# Nanobody replacements against an Aequorivita protein

The target was the Regulator of ribonuclease activity B domain-containing protein from Aequorivita.

Target sequence: MSRKKANKRIFEILHAFGDDGQEKRPVTHWFYFEKRKDLKLFESYAWDIGFQTSVKHLRKRKNYDKLLLIIYRVESVNKSFIDFDTMEFFEIAKKYNGIYDGWETPIEMD

Starting nanobody, numbered sequentially: EVQLVESGGGVVQPGGSLRLSCVASRIIVSDKSFAWYRQTPGNQRDWLATILINDETFYADSVKGRFTVSRDNAKNTVYLQMNSLRPEDTALYYCRDRKFGYWGQGTLVTVSS

This is the structural model for those sequences.
């Protein structure tokens, strides 16, 4: 699974800096939507599962206009949980005609 | 405290059907999203299906068309109907509340002739 490989790489980077993921840190997921109604459906789901959200209107990047949804919360990171949560996010975003663009988190040392 | 208890697992032949139940206590099923997962020996858990508060359902490609998630709010229970079962579906099956992240203990499904 392409998503599992991307997640593995993120965890390899964390481990290279001595971060085992146990410290709680901001975790952010990125989504793009073309229609506001579809974004609002995913946003409602994100709220229901405990995320905060932020929405930006992307003006132009070549030939299209998109809405950016950012969902985030403070949590520890674990490869297993990230793997099945990101797969769920990918499938739900797809059904709402959105694109899941992955996740990020700052590196926490000590 | 909060408990999710899966049941309905068992041994079934290929092509058969089973319905799994996840009975919740001390949390309300009708106002939360729930998901089903499975785990085979030596592997991480895989997401299978999610039912949202508004009863919309979502499925992993591996089970789409064969599995159906549903709920009965009066019984505070979430279900996974599994049809056209294959040996590859042999696994421990878990339900999970998506708001607080509670897990059940799992119910074993074995598909073999």
């Amino acid at each position: 699974m392409s998503r599992k490989k991307a997640n593995k790489r993120i965890f390899e980077i964390l481990h290279a800096f001595g971060d085992d993921g146990q410290e709680k840190r901001p975790v952010t997921h990125w989504f793009y939507f073309e229609k506001r109604k579809d974004l609002k459906l995913f946003e409602s789901y994100a709220w229901d599962i405990g995320f905060q959200t932020s929405v930006k209107h992307l003006r132009k990047r070549k030939n299209y206009d998109k809405l950016l949804l950012i969902i985030y919360r403070v949590e520890s990171v674990n490869k297993s949980f990230i793997d099945f949560d990101t797969m769920e996010f990918f499938e739900i975003a797809k059904k709402y005609n959105g694109i899941y663009d992955g996740w990020e988190t700052p590196i926490e040392m000590d | 405290e909060v408990q999710l208890v899966e049941s309905g697992g068992g041994v079934v032949q290929p092509g058969g059907s089973l319905r799994l139940s996840c009975v919740a206590s001390r949390i309300i099923v009708s106002d939360k999203s729930f998901a089903w997962y499975r785990q085979t020996p030596g592997n991480q858990r895989d997401w299978l299906a999610t039912i949202l508060i508004n009863d919309e359902t979502f499925y992993a490609d591996s089970v789409k068309g064969r599995f159906t998630v549903s709920r009965d709010n009066a019984k505070n229970t979430v279900y996974l109907q599994m049809n056209s079962l294959r040996p590859e579906d042999t696994a421990l099956y878990y339900c999970r509340d998506r708001k607080f992240g509670y897990w059940g203990q799992g119910t074993l499904v074995t598909v073999s002739s």

All structures and binding outcomes here were computed predictions, with no affinity measurements behind them.

## Step 1: G101N

G101N in CDR3 was strongly disfavored by the calculation. Binder G101 had made no steady target contact, and the variant could not be placed reliably on the target. No lost contact explained the result, so the starting nanobody remained the working design.

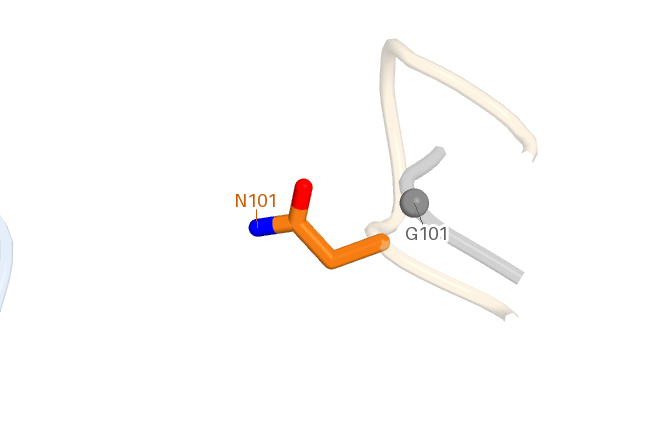
G101N, with no target residue near enough to draw; close-ups show old side chains in gray, new ones in orange and target residues in blue. Only one of the repeated predictions is pictured each time, with dashes for its possible hydrogen bonds; the text counts only contacts that most of the models share.

## Step 2: F58V, R98N and K99R

With F58V, R98N and K99R, predicted binding was much weaker. Binder F58 had rested against target I92, K95 and Y96, while binder R98 had contacted target I49 and formed salt bridges with D85 and E88. Binder K99 had only grazed target D48 and I49.

No dependable pose emerged, and the set was dropped. Losing an aromatic ring and a paired charge plausibly hurt, though the effects could not be separated.

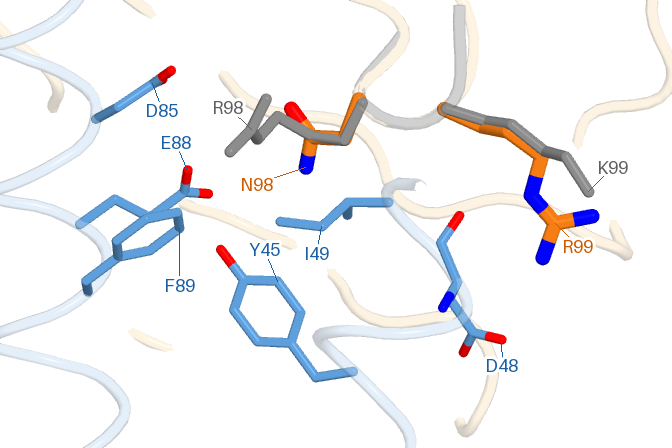
R98N and K99R overlaid on the earlier pose, with target Y45, D48, I49, D85, E88 and F89.

## Step 3: T50H, L52W and R96W

T50H, L52W and R96W together came out far behind in the prediction. Binder T50 had hydrogen-bonded to target E88, binder L52 had leaned on target Y45, and binder R96 had paired with target D85. The discarded variant had no reliable placement. Its bulky rings may have crowded the interface, and tryptophan could not supply arginine's charge.

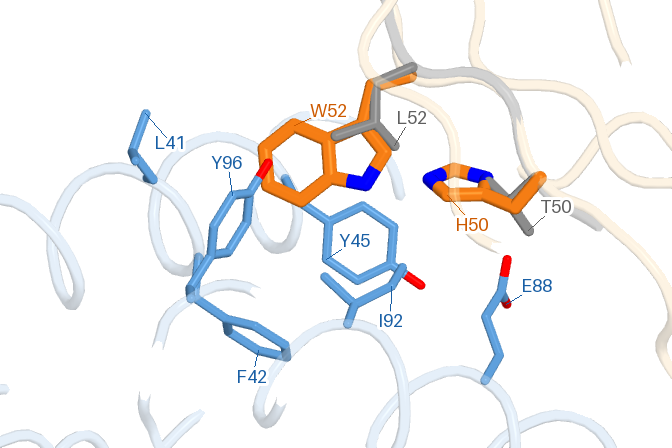
L52W and T50H overlaid on the earlier pose, with target L41, F42, Y45, E88, I92 and Y96.

## Step 4: T50F

T50F alone was far inferior by the score and was not kept. The binder's small CDR2 threonine had both nestled against target E88 and hydrogen-bonded to it, whereas the variant's pose was uncertain. Phenylalanine probably put too much bulk beside the carboxylate while offering it no polar partner.

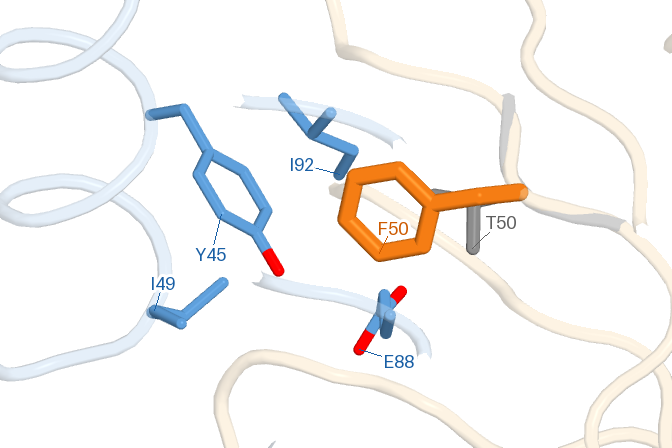
T50F overlaid on the earlier pose, with target Y45, I49, E88 and I92.

## Step 5: E56L and R98Y

Predicted binding was greatly reduced by E56L with R98Y. Leucine could not reproduce the hydrogen bond from binder E56 to target Y96, nor tyrosine the salt bridges from binder R98 to target D85 and E88. Either loss might have explained the lack of a trustworthy pose. Both replacements were set aside.

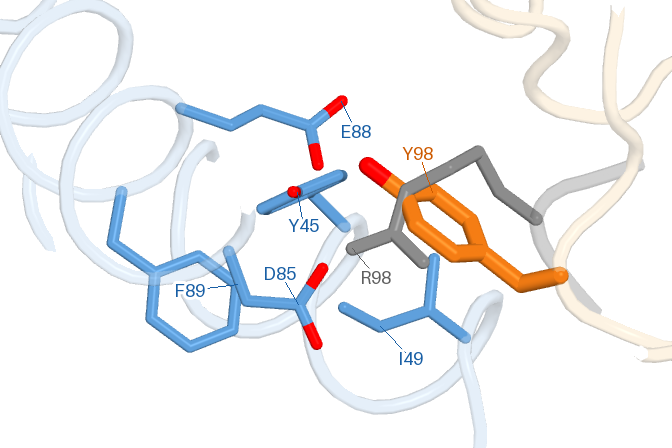
R98Y overlaid on the earlier pose, with target Y45, I49, D85, E88 and F89.

## Step 6: F58A and R98N

The calculation heavily disfavored F58A with R98N. As in step 2, the binder gave up the ring lying against target I92, K95 and Y96 and the charge facing target D85 and E88. The pose was again unresolved, this time with binder K99 intact, so K99R was not needed to produce such a decline. The working design stayed unchanged.

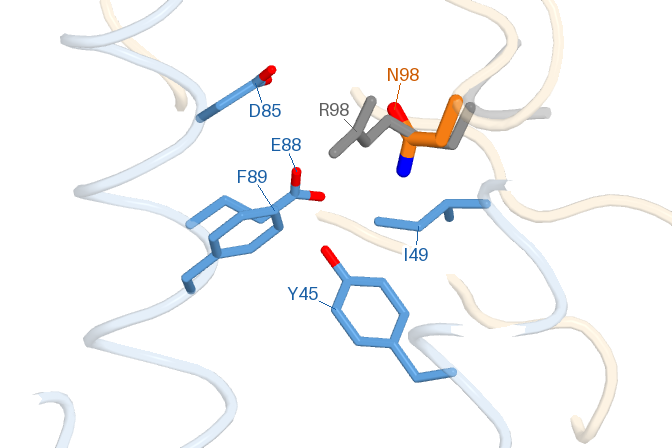
R98N overlaid on the earlier pose, with target Y45, I49, D85, E88 and F89.

## Step 7: F100G

F100G in CDR3 came out ahead in the prediction and entered the working design. Neither residue touched the target steadily, but the pose shifted. Binder Y37 gained a hydrogen bond to target E88, and binder R45 gained one to target S80 while approaching the like-charged K79.

Binder D46 lost its salt bridge to target K4, and binder T50 and E56 lost their packing against target E88 and Y96, respectively. This mixed exchange did not clearly explain the gain, which may have come from glycine letting the loop settle differently.

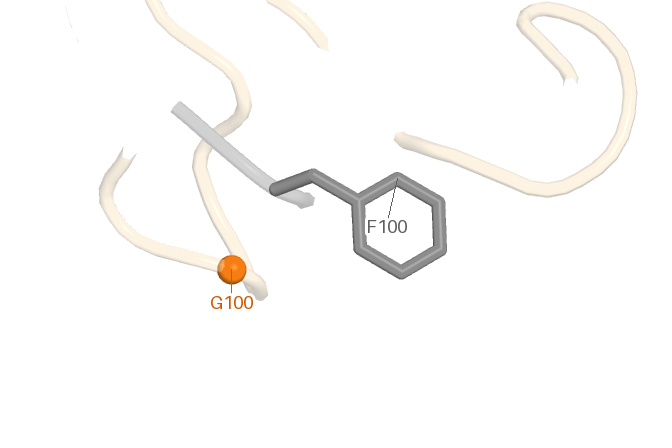
F100G, with no target residue near enough to draw.

## Step 8: I28D, S33V and K99L

Predicted binding was much stronger with I28D, S33V and K99L, and all were carried forward. Binder position 28 in CDR1 made no steady contact before or after. Binder S33 had hydrogen-bonded to target D48, including its backbone, whereas V33 lay against target I49. Binder L99 also met I49, where K99 had contacted both I49 and G50.

The salt bridge from binder D46 to target K4 returned, while binder W47 lost contact with target I92, and binder L52 with target D48. Nonpolar cover over I49 may have helped, but no replacement could be credited individually.

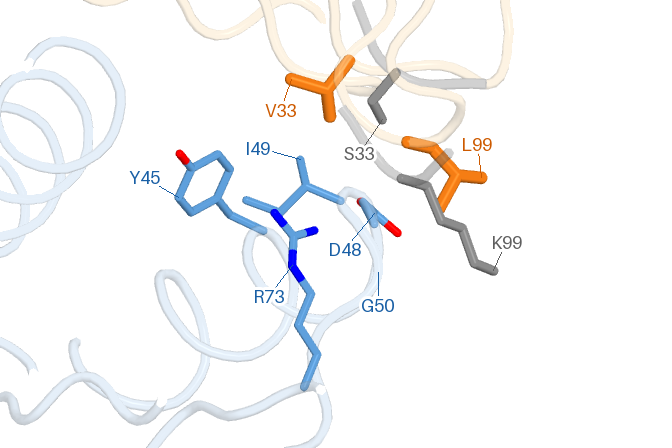
K99L and S33V, with target Y45, D48, I49, G50 and R73.

## Step 9: L52I, T57S and L99F

The combination of L52I, T57S and L99F was far inferior by the score. Binder L52 had rested on target Y45, binder T57 had just brushed target K95, and binder L99 had covered target I49. No convincing pose was found, and the set was dropped. Altered side-chain shapes may have spoiled the fit, though the responsible position was unclear.

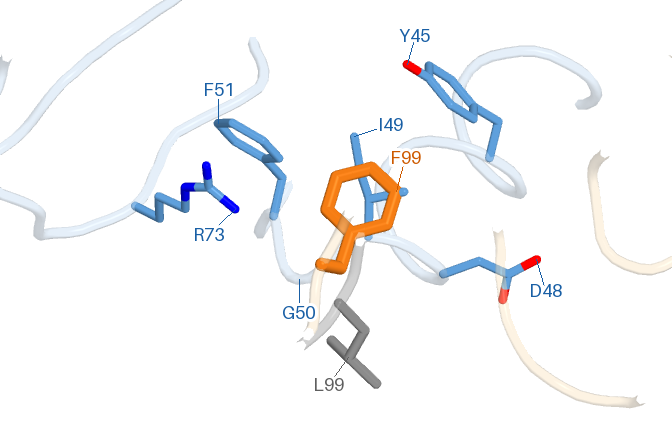
L99F overlaid on the earlier pose, with target Y45, D48, I49, G50, F51 and R73.

## Step 10: L99I

L99I left predicted binding much weaker, so leucine was retained. Binder I99 still met target I49 and also reached G50. Binder V33 gained contact with target D48, and binder W47 with target I92, but binder E56 lost its hydrogen bond to target Y96.

These changes hardly explained so large a drop. Isoleucine's branching close to the backbone may have suited the loop poorly.

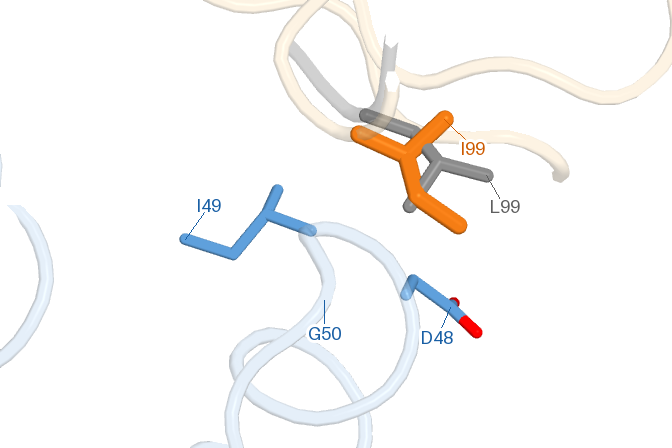
L99I, with target D48, I49 and G50.

## Step 11: L52V and R96N

L52V with R96N fell far behind in the prediction and was discarded. The variant had no reliable pose. Valine shortened the binder side chain that had reached target Y45, and asparagine removed the charge paired with target D85, so either could have contributed.

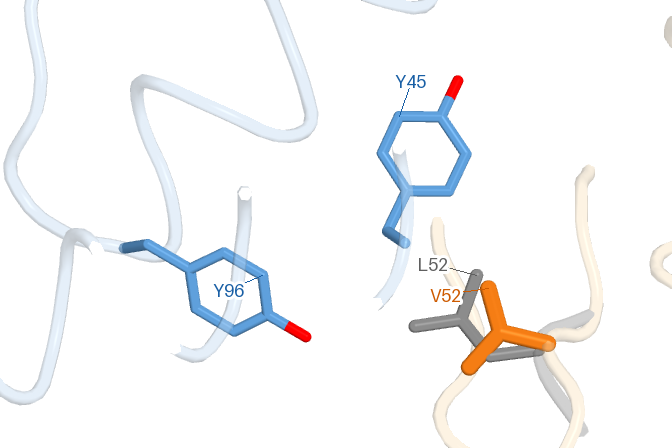
L52V overlaid on the earlier pose, with target Y45 and Y96.

## Step 12: F58L

F58L in CDR2 was disfavored by the calculation, and phenylalanine stayed. Binder L58 still touched target K95 and Y96 but no longer reached I92. The binder also lost the D46 salt bridge to target K4 and the hydrogen bonds from T50 and E56 to target E88 and Y96.

New packing by binder V33, Y37 and W47, against target D48, E88 and I92 respectively, evidently did not compensate. The broader ring probably filled this patch better and steadied the polar contacts.

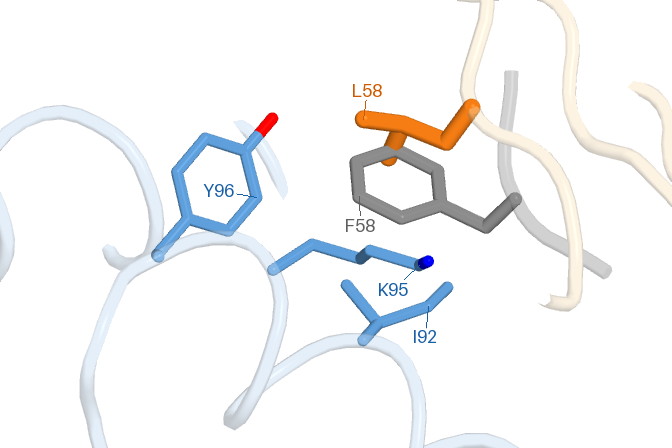
F58L, with target I92, K95 and Y96.

## Step 13: F34M and G101N

Predicted binding was sharply reduced with F34M and G101N, and the pair was not adopted. Neither binder F34 in CDR1 nor G101 had touched the target steadily, yet the variant's placement became uncertain. Contacts offered no explanation, although a change within the nanobody was possible.

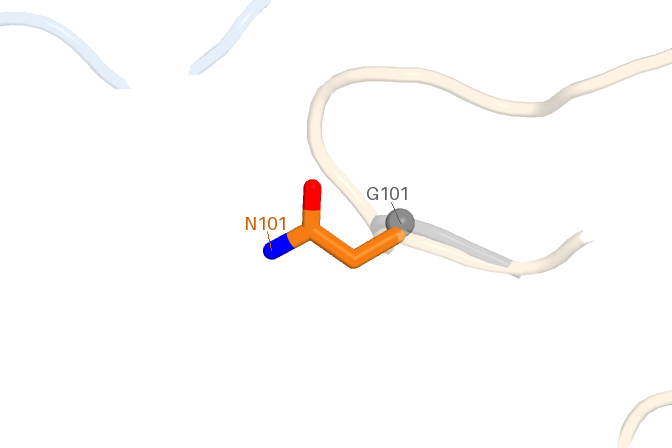
G101N overlaid on the earlier pose, with no target residue near enough to draw.

## Step 14: T50H

By the score, T50H was far inferior to the working design, which kept its threonine. Binder T50 had hydrogen-bonded to target E88, while the variant yielded no dependable pose. Histidine can form hydrogen bonds, so this result and T50F together suggested that size and geometry mattered here.

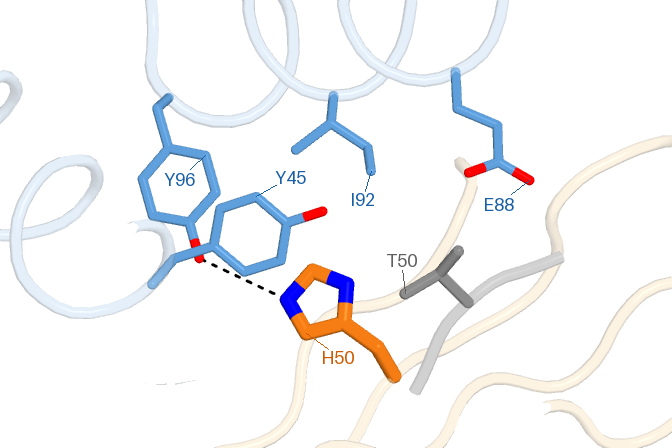
T50H, with target Y45, E88, I92 and Y96.

## Step 15: L99R and G101N

Predicted binding was improved by L99R with G101N, and both joined the working design. Binder R99 kept leucine's contact with target I49, extended to G50 and hydrogen-bonded to the backbone of target W47. Binder N101 lightly brushed target F81, where glycine had made no steady contact.

Arginine's long chain and polar tip plausibly suited this mixed surface, but its contribution was not isolated. G101N had appeared in disfavored variants in steps 1 and 13, so its effect may have depended on the surrounding sequence.

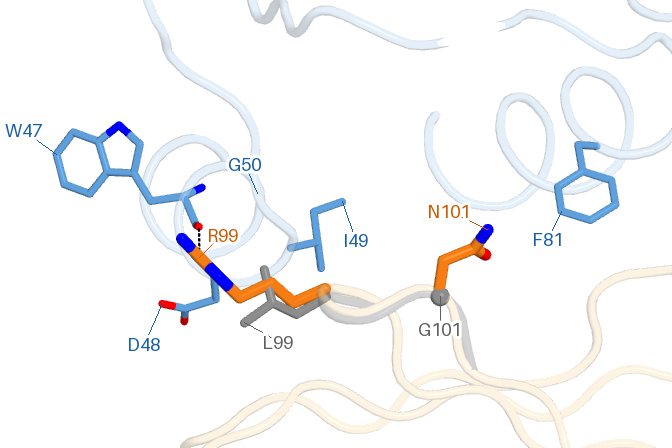
L99R and G101N, with target W47, D48, I49, G50 and F81.

## Step 16: L52M and R96Y

The calculation strongly disfavored L52M with R96Y, leaving the working design as it was. Flexible methionine replaced the binder leucine against target Y45, and neutral tyrosine replaced the arginine paired with target D85. The pose could not be established, and either change might have been responsible.

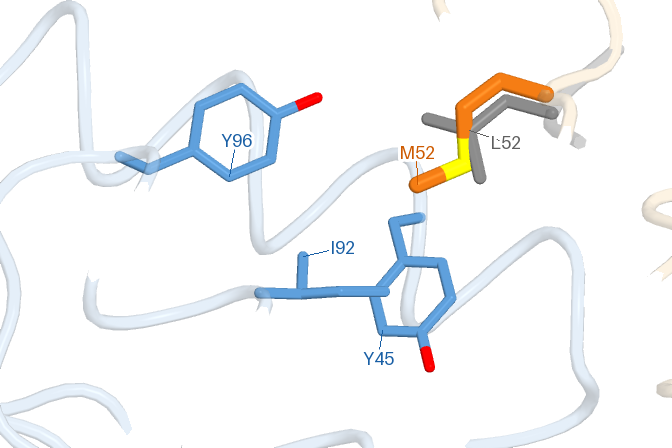
L52M overlaid on the earlier pose, with target Y45, I92 and Y96.

## The final design

The design from step 15 was best overall, carrying I28D, S33V, K99R, F100G and G101N relative to the start. Its predicted binding was much stronger than the starting nanobody's, and its interface was modelled with confidence.

Final sequence: EVQLVESGGGVVQPGGSLRLSCVASRIDVSDKVFAWYRQTPGNQRDWLATILINDETFYADSVKGRFTVSRDNAKNTVYLQMNSLRPEDTALYYCRDRRGNYWGQGTLVTVSS

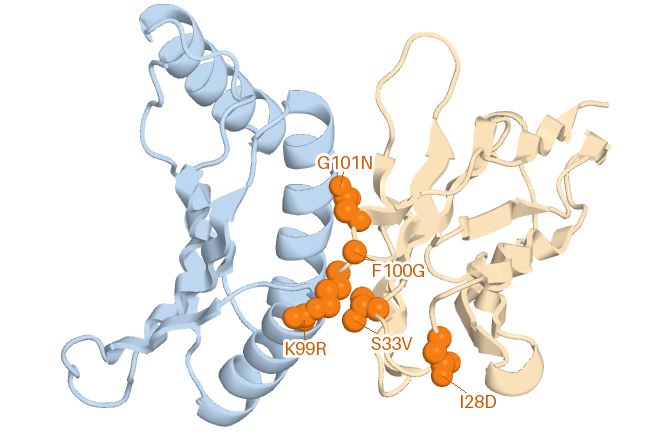
The final complex, with the target in pale blue, the binder in pale orange and side chains differing from the start as orange spheres.

## What the predictions favored for this target

The predictions favored a binder that covered nonpolar patches on the target's helices and paired with the acids among them. Binder framework residues Y37, R45, W47 and W103 gathered around target F84, and binder D46 paired with target K4, although none was varied.

Single replacements supported small, hydrogen-bonding T50 facing target E88, aromatic F58 against target I92, K95 and Y96, and glycine over phenylalanine at binder position 100. Evidence from combined replacements was less direct. It favored binder R96 and R98 at the acidic D85/E88 patch, L52 against target Y45, E56 bonded to target Y96, and V33 and R99 over target I49.

The predictions argued against rings at binder position 50, smaller side chains at 58, isoleucine at 99 and sets that neutralized 96 or 98. Extra contacts alone did not ensure stronger predicted binding, and CDR3 positions with little target contact still mattered.